# Tuning a nanobody against a MoaD/ThiS family protein

The target is a MoaD/ThiS family protein from Nitrososphaerota, or possibly one domain of it. Its binding site spans helices and loops, mixing greasy side chains with charged ones.

Target sequence: MRVSLRFIPGSAAKLLGFSSLEVLDLPDRSSYGSLVKLLDERFKASSGSSGESILDHFMLLIGGEPILKKLDQEIDPREEVKVIMLALGG

Starting nanobody: QVQLVETGGGLVQTGGSLRLSCKASGRTSSIFAIGWFRQAPGKERDFVAKIYWESDYGTYADSVKGRFTISRDNASNMVYLLMNNLKPEDTAVYYCAARTGGGSSGTITAAYAYWGQGTQVTVSS

Structure prediction before any mutation:
């Protein structure tokens, strides 16, 4: 299956070595949790940091809903995943 | 304000198990994630594990992956760290910490604004 990621801002995609509109191939019927794990492995390889997740730096939205509430749900390949860079916070 | 209190520390032999508890109180709706950190004598505070307040998704330091499990019960405002197969190098003061927002903060420790008092874990050989 194919999943589209749109980074906001587009330049934030560099943190993962991605283009601002990136298409990923995943096993059919993959969950949103599987997507997050795949992104975390790439983030770990890129940053060299353990213990952090893509979810610490980005808000991921599917149809306006946060991915954190959908991790056990099957990916809808018709829905773009918006990857929104979080501002520095405490 | 968020207040955090750790319990469950103690003395255990190598290979043993402990479960630490972190009780959160105050403005718990503001919590983004709860983390466990540890500090051995003469060392800096090191990340152990974290869990998001709104999900069961957790991440772990490489040194504890497969041995430690973080979990949550938001109905009771509790986060747990189950520590199995303990080793002498796990000896430290363990801290529960809360983070109220995402984003980059330089170091993982700097992202956490609220800290408990710590609980001692001692693993004897």
């Amino acid at each position: 299956m194919r999943v589209s990621l749109r980074f906001i801002p587009g330049s934030a995609a560099k943190l993962l070595g991605f283009s601002s509109l990136e298409v990923l191939d995943l096993p059919d019927r993959s969950s949103y949790g599987s997507l997050v794990k795949l992104l975390d492995e790439r983030f770990k390889a890129s940053s060299g940091s353990s213990g952090e997740s893509i979810l610490d730096h980005f808000m991921l939205l599917i149809g306006g809903e946060p991915i954190l509430k959908k991790l056990d749900q099957e990916i809808d390949p018709r829905e773009e995943v918006k990857v929104i860079m979080l501002a520095l916070g405490g | 304000q968020v207040q955090l209190v750790e319990t469950g520390g103690g003395l255990v032999q190598t290979g043993g198990s402990l479960r630490l508890s972190c009780k959160a109180s105050g403005r718990t709706s503001s919590i983004f994630a709860i983390g466990w950190f540890r500090q051995a004598p003469g060392k800096e505070r090191d990340f152990v594990a974290k869990i998001y307040w709104e999900s069961d998704y957790g991440t772990y330091a490489d040194s504890v992956k497969g041995r430690f499990t973080i979990s949550r019960d938001n109905a009771s405002n509790m986060v747990y760290l189950l520590m199995n197969n303990l080793k002498p190098e796990d000896t430290a003061v363990y801290y529960c910490a809360a983070r109220t927002g995402g984003g980059s903060s330089g170091t993982i420790t700097a992202a956490y604004a609220y800290w408990g008092q710590g609980t001692q874990v001692t693993v004897s050989s």

All structures and binding effects here are computed, and none is measured. Each candidate is compared with the working design, the best so far. Substitutions are always in the nanobody, and numbering runs sequentially along each chain instead of following an antibody scheme.

## 1. If glycine 102 to threonine were the only change, would predicted binding stay the same?

Yes, it would. In the CDR3 loop, Gly102 grazes target Asp56, Leu86, Ala87 and Leu88, while threonine brushes only Asp56 and Leu86. Such light contact seems to count for little, and glycine stays.

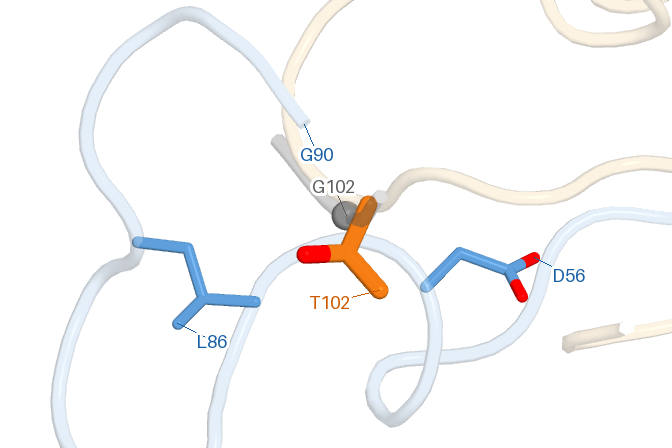
Glycine 102 to threonine near target Asp56, Leu86 and Gly90, with the old side chain gray, the new one orange and target residues blue. Each close-up shows one of several predicted models, with close polar atoms joined by dashes; a bond that most other predictions lack is treated as absent in the text.

## 2. Is the serine 104 to asparagine candidate a stronger binder in the model?

No, it binds about as well. Ser104 in CDR3 skims target His57, Leu88 and Gly89, and asparagine settles against Leu88. Elsewhere, the nanobody's Glu54 loses its salt bridge to target Lys69. The working design is unchanged.

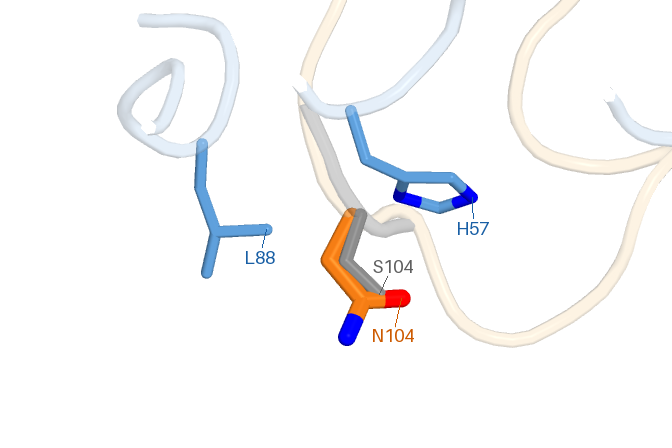
Serine 104 to asparagine beside target His57 and Leu88.

## 3. Suppose the working design acquires lysine 50 to tyrosine: which way would predicted binding move?

Sharply downward, most likely. Lys50 in CDR2 forms a salt bridge with target Asp56 and a hydrogen bond to the backbone of target Gly51. The tyrosine candidate has no reliable placement on the target, plausibly because a bulky, neutral ring cannot replace that flexible positive charge. Lysine stays.

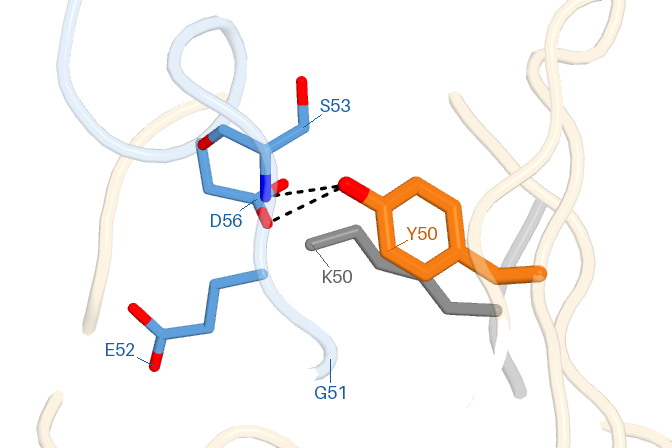
Lysine 50 to tyrosine with target Gly51, Glu52, Ser53 and Asp56.

## 4. What is the net predicted effect of phenylalanine 32 to valine plus serine 55 to isoleucine?

A large loss in binding. Phe32 in CDR1 lightly touches target Leu55 and Asp56, and Ser55 in CDR2 rests on target Leu68. With both replaced, no dependable binding arrangement emerges. Isoleucine may crowd Leu68, but either substitution could be responsible, and both are dropped.

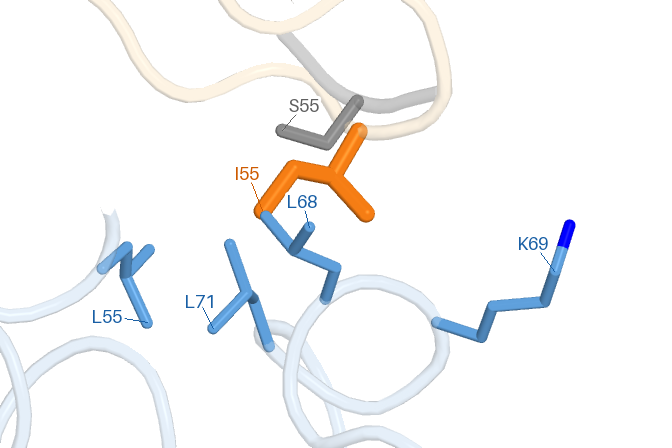
Serine 55 to isoleucine, laid onto the earlier design's pose, near target Leu55, Leu68, Lys69 and Leu71.

## 5. Is the serine 104 to phenylalanine candidate predicted to bind more strongly?

No, it appears comparable. Where serine only skims the surface, the ring lies against target His57, Met85 and Leu88. The nanobody's Asp62 also gains a backbone hydrogen bond to target Ser50. These extra contacts bring no clear benefit, so serine stays.

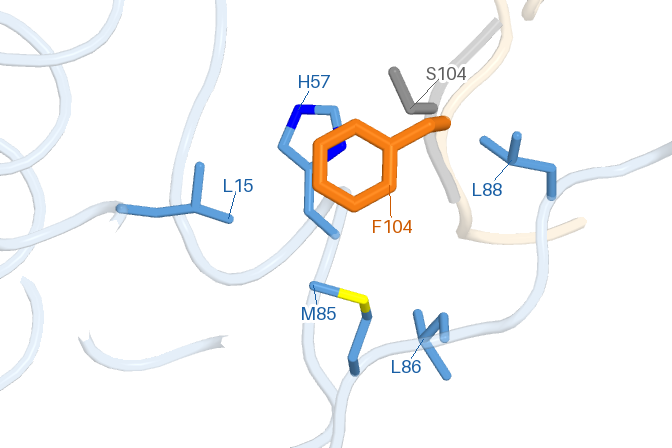
Serine 104 to phenylalanine among target His57, Met85, Leu86 and Leu88.

## 6. Which direction does modelled binding move with serine 55 to leucine and glycine 103 to histidine?

Steeply downward. Ser55 sits against target Leu68, while Gly103 in CDR3 makes a backbone-to-backbone hydrogen bond with target Asp56. The candidate's placement is too uncertain to read new contacts from. Added bulk could disturb either close approach, and neither substitution is kept.

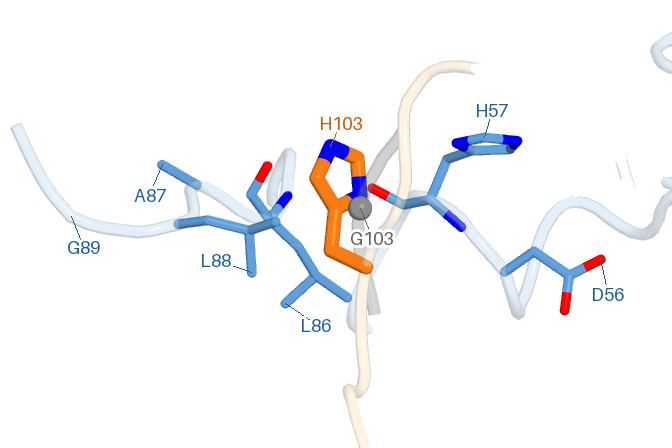
Glycine 103 to histidine near target Asp56, His57 and Leu86 through Gly89.

## 7. If serine 104 to alanine were the only difference, would computed binding hold steady?

Yes, it would. Alanine still grazes target His57 and Leu88. The nanobody's Glu54 lets go of target Lys69, and its Thr59 loses a hydrogen bond to target Gly51, at no evident cost. Position 104 seems tolerant, and the working design keeps serine.

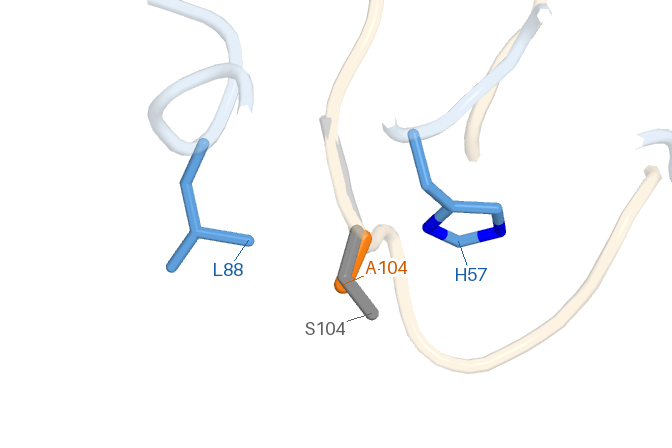
Serine 104 to alanine beside target His57 and Leu88.

## 8. Do tyrosine 52 to asparagine and serine 55 to isoleucine make a stronger predicted binder?

No, a far weaker one, with no trustworthy placement. Tyr52 in CDR2 lies against target Leu55, Asp56 and Leu68 and hydrogen bonds to Asp56. Asparagine probably cannot cover that surface, but isoleucine also adds bulk where Ser55 meets Leu68, so the cause is unresolved. Both are discarded.

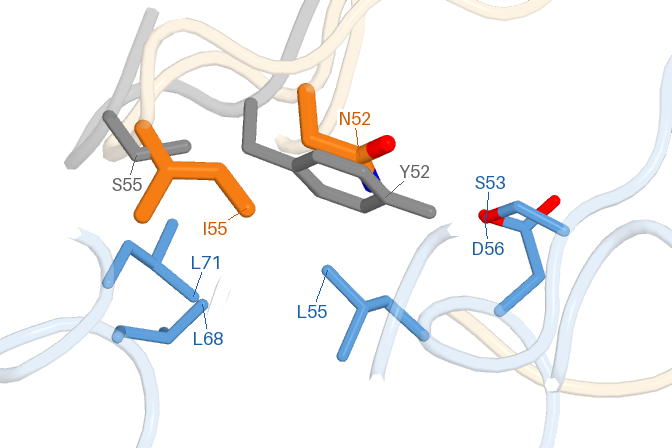
Tyrosine 52 to asparagine and serine 55 to isoleucine near target Leu55, Asp56, Leu68 and Leu71.

## 9. If the working design takes on serine 55 to glycine, where would predicted binding go?

Upward, most likely. Serine presses on target Leu68, whereas glycine just brushes Leu68 and Leu71. The nanobody's Tyr57 also loses its packing with target Leu71, and its Asp62 loses a salt bridge to target Lys44.

Contacts alone don't explain the gain. Glycine may relieve crowding or allow a backbone turn that other residues resist. This candidate becomes the working design.

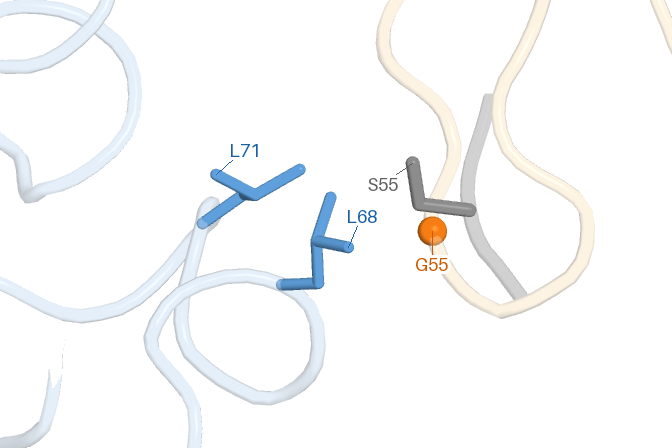
Serine 55 to glycine beside target Leu68 and Leu71.

## 10. What is the net computed effect of aspartate 56 to alanine with tyrosine 57 to valine?

A heavy loss in binding, with no convincing placement. In CDR2, the nanobody's Asp56 hardly reaches target Leu71, but Tyr57 lies across target Val36, Lys37, Asp40 and Leu55 and hydrogen bonds to Asp40. Losing that ring and hydroxyl is the likelier cause, though it isn't tested alone. Neither substitution stays.

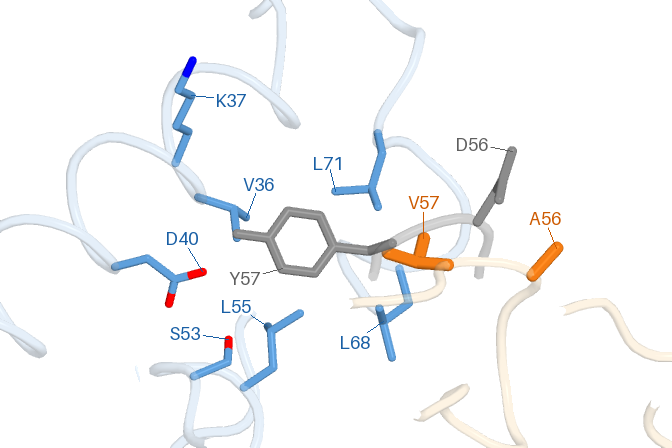
Tyrosine 57 to valine and aspartate 56 to alanine near target Val36, Lys37, Asp40, Leu55 and Leu71.

## 11. Are arginine 99 to glycine and glycine 103 to proline predicted to strengthen binding?

No, the candidate appears to bind more weakly. Arg99 in CDR3 forms a salt bridge with target Asp56, while glycine there makes no lasting contact. Pro103 leans on target His57 and Leu86 but lacks Gly103's backbone hydrogen bond to Asp56. Loosening the hold on Asp56 may explain the decline, and both substitutions are dropped.

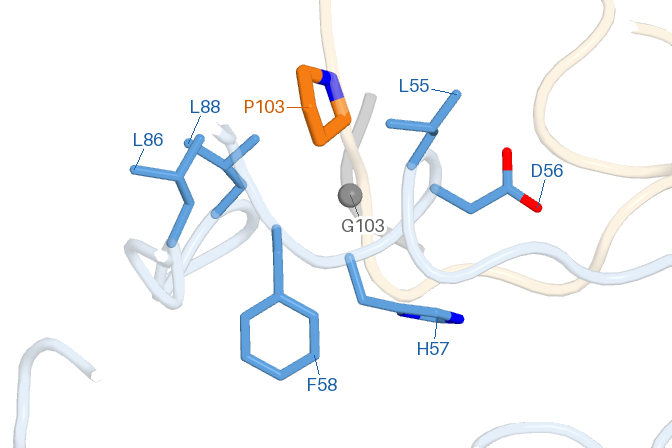
Glycine 103 to proline, with the old binder laid onto the new pose, near target Asp56, His57, Leu86 and Leu88.

## 12. Which way does predicted binding move with glycine 101 to leucine?

Downward. Gly101 in CDR3 has no stable contact, and leucine only grazes target Leu86. The nanobody's Gly103 loses its backbone bond to target Asp56, although Arg99 gains one to that residue's backbone. In this setting leucine may shift the loop for little packing in return. Glycine stays.

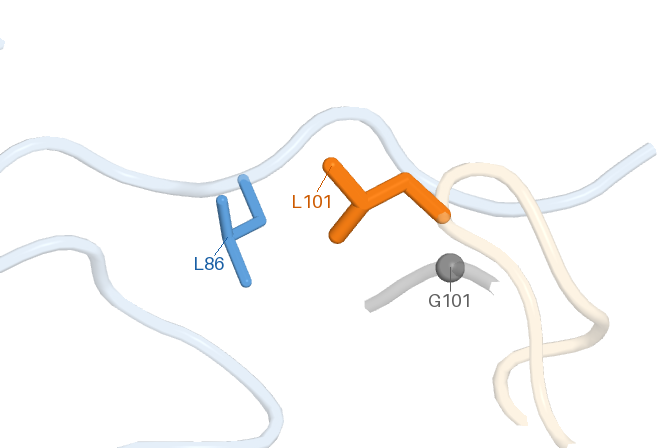
Glycine 101 to leucine beside target Leu86.

## 13. With glutamate 54 to leucine and glycine 58 to proline as the only differences, would modelled binding stay the same?

No, it would increase. Position 54 in CDR2 trades its salt bridge with target Lys69 for packing against Pro66, Leu68 and Lys69, a patch whose greasy surfaces suit leucine. Position 58 makes no steady contact either way, but proline may stiffen the loop, and neighboring Thr59 now rests on target Gly51. The credit cannot be divided, and both substitutions join the working design.

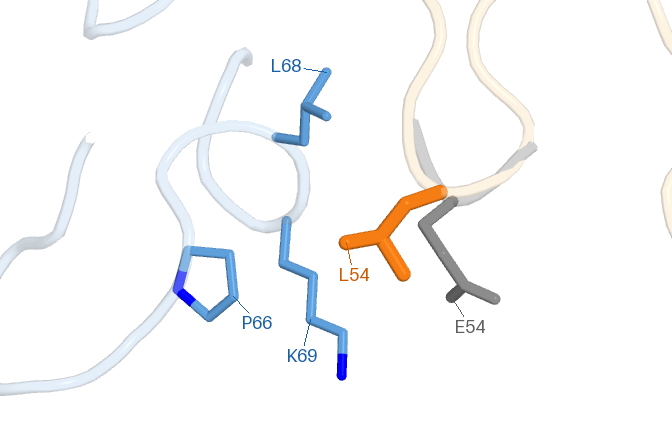
Glutamate 54 to leucine with target Pro66, Leu68 and Lys69.

## 14. Do glycine 55 to alanine and tyrosine 57 to phenylalanine give a stronger binder in the model?

No, a much weaker one. Phenylalanine still lies against target Val36, Lys37 and Leu55 and adds Gly33 and Leu71, but it lacks the hydroxyl that bonds to target Asp40. Alanine brushes target Leu68 and Leu71, where glycine brushes only Leu68.

The nanobody's Lys50 also loses its bond to target Gly51, and Leu54 slips off target Pro66. The missing hydroxyl, the added methyl or both could matter, and neither substitution is kept.

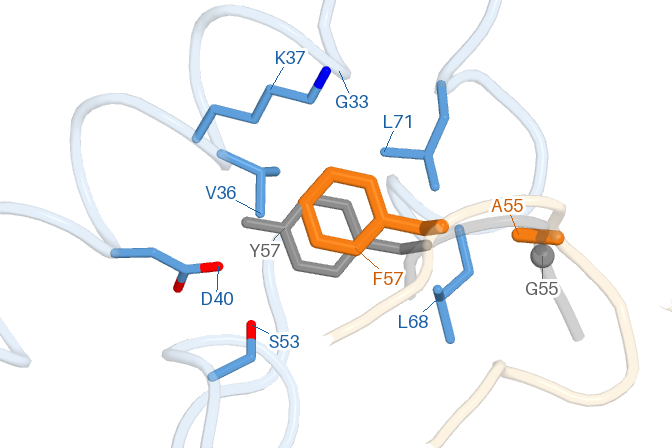
Tyrosine 57 to phenylalanine and glycine 55 to alanine near target Val36, Lys37, Asp40, Leu68 and Leu71.

## 15. Suppose the working design gains threonine 100 to glycine and glycine 101 to leucine: where would predicted binding head?

Probably nowhere. Position 100 stays out of steady contact, while the new leucine nestles against target Met59 and Leu86. The nanobody's Gly103 switches its backbone bond from target Asp56 to Gly89. A flexible neighbor may accommodate the leucine that fares worse in candidate 12, though CDR2 has also changed since then. The working design stands.

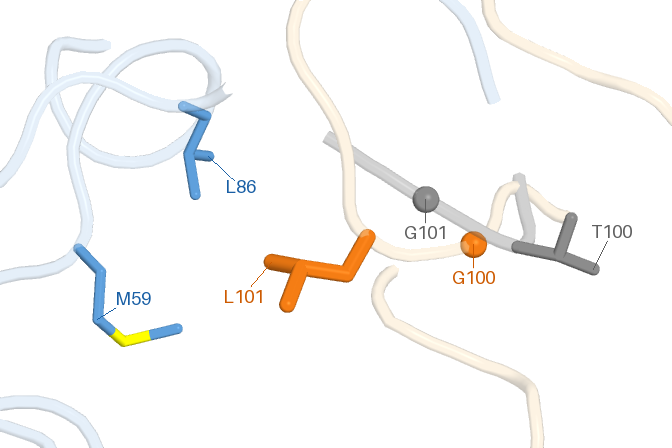
Glycine 101 to leucine and threonine 100 to glycine near target Met59 and Leu86.

## 16. What is the net predicted effect of isoleucine 108 to serine with alanine 113 to aspartate?

A gain in binding. Both positions are in CDR3. Ile108 skims target Ser50, Gly51 and Glu52, while serine makes no lasting contact, and neither residue at 113 does.

Elsewhere, the nanobody's Thr59 gains a hydrogen bond to target Gly51, and framework residues Tyr60 and Asp62 gain backbone bonds to target Ser50. Removing isoleucine may let this target loop settle closer, but neither substitution is isolated. Both are carried forward.

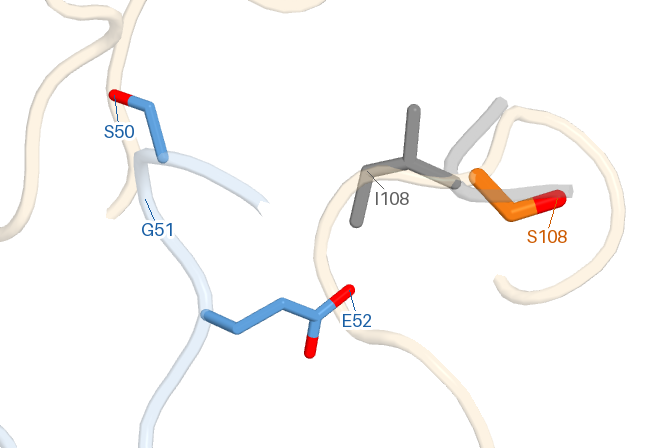
Isoleucine 108 to serine near target Ser50, Gly51 and Glu52.

## 17. Are tyrosine 52 to phenylalanine and glycine 55 to lysine predicted to tighten binding?

No, binding appears far weaker. Phe52 still meets target Leu55 and Asp56 and adds Ser53, but loses tyrosine's hydrogen bond to Asp56 and its contact with Leu68. Lys55 presses on target Leu68, which glycine only brushes. The lost hydroxyl and the added bulk are both plausible causes, and both substitutions are discarded.

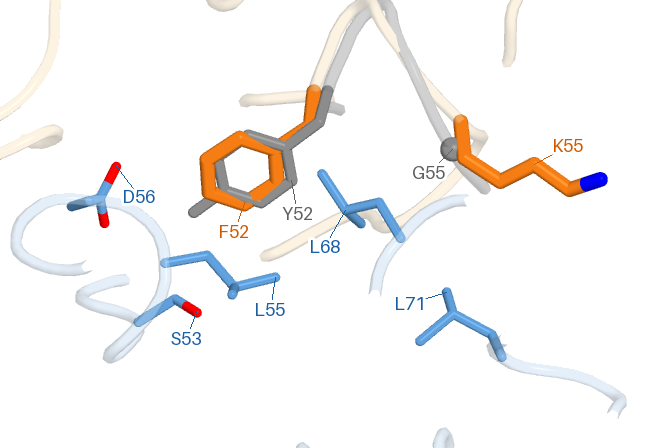
Tyrosine 52 to phenylalanine and glycine 55 to lysine near target Ser53, Leu55, Asp56 and Leu68.

## 18. Which direction does computed binding move with arginine 99 to glutamine?

Downward. Shorter and neutral, glutamine loses the salt bridge to target Asp56 and finds no steady partner. The nanobody's Lys50 also loses its hydrogen bond to target Gly51, and Gly106 and Thr107 lose theirs to target Glu52. Arginine seems to support a wider network, and it stays.

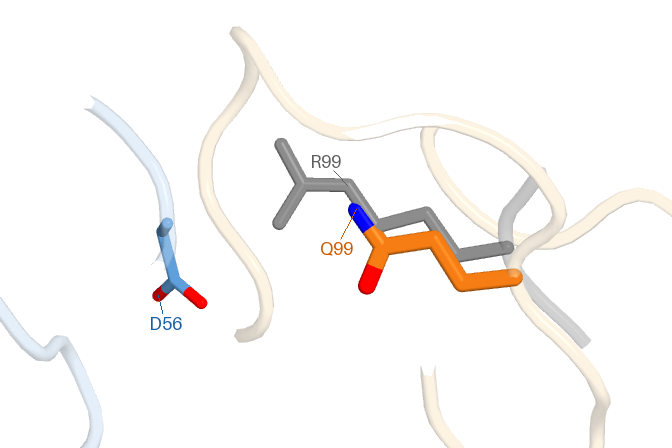
Arginine 99 to glutamine beside target Asp56.

## 19. If only phenylalanine 32 to leucine and leucine 54 to phenylalanine were introduced, would predicted binding remain the same?

No, it would fall sharply. Leu32 gives up phenylalanine's light touch on target Leu55 and Asp56. Phe54 merely grazes target Leu68 and Lys69, without leucine's packing on those residues and Pro66. The rigid ring may fit this patch poorly, but the substitution at 32 could also be responsible. Neither is kept.

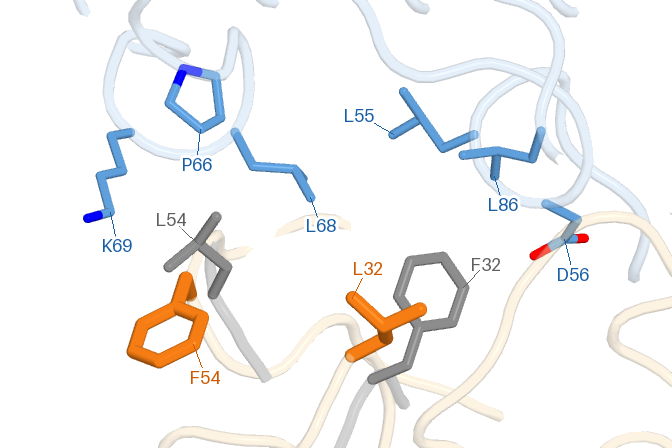
Leucine 54 to phenylalanine and phenylalanine 32 to leucine near target Leu55, Asp56, Pro66, Leu68 and Lys69.

## What this target wants from a binder

The best design overall is candidate 16, which has a confidently modelled interface and is predicted to bind far better than the start. Its substitutions leave it with Leu54, Gly55, Pro58, Ser108 and Asp113.

Final sequence: QVQLVETGGGLVQTGGSLRLSCKASGRTSSIFAIGWFRQAPGKERDFVAKIYWLGDYPTYADSVKGRFTISRDNASNMVYLLMNNLKPEDTAVYYCAARTGGGSSGTSTAAYDYWGQGTQVTVSS

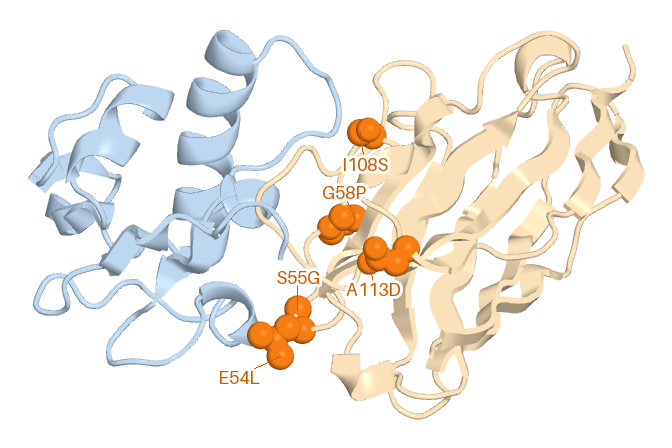
The whole final complex, with the target pale blue, the binder pale orange and side chains that differ from the start as orange spheres.

The predictions favor a binder organized around target Asp56, with positive charges from Lys50 and Arg99 and hydrogen bonds from Tyr52 and the Gly103 backbone. They favor tyrosine at both 52 and 57, combining broad packing with hydroxyl bonds to target Asp56 and Asp40, respectively, although neither is tested alone.

Near target Pro66, Leu68 and Lys69, they favor leucine at 54, introduced alongside Pro58, and glycine at 55. The target loop from Ser50 to Glu52 is held mainly by hydrogen bonds from the nanobody's Thr59, Tyr60, Asp62 and Ser105 through Thr107, with Phe47 resting on target Gly51. Small, polar Ser108, paired with Asp113, appears to suit that arrangement.

The predictions argue against removing the charge at 50 or 99. They also discourage replacing Phe32 or either tyrosine, or adding bulk at 55 or 103, though that evidence comes from paired substitutions. Extra greasy contact from positions 101 and 104 near target Leu86 and Leu88 brings no predicted gain.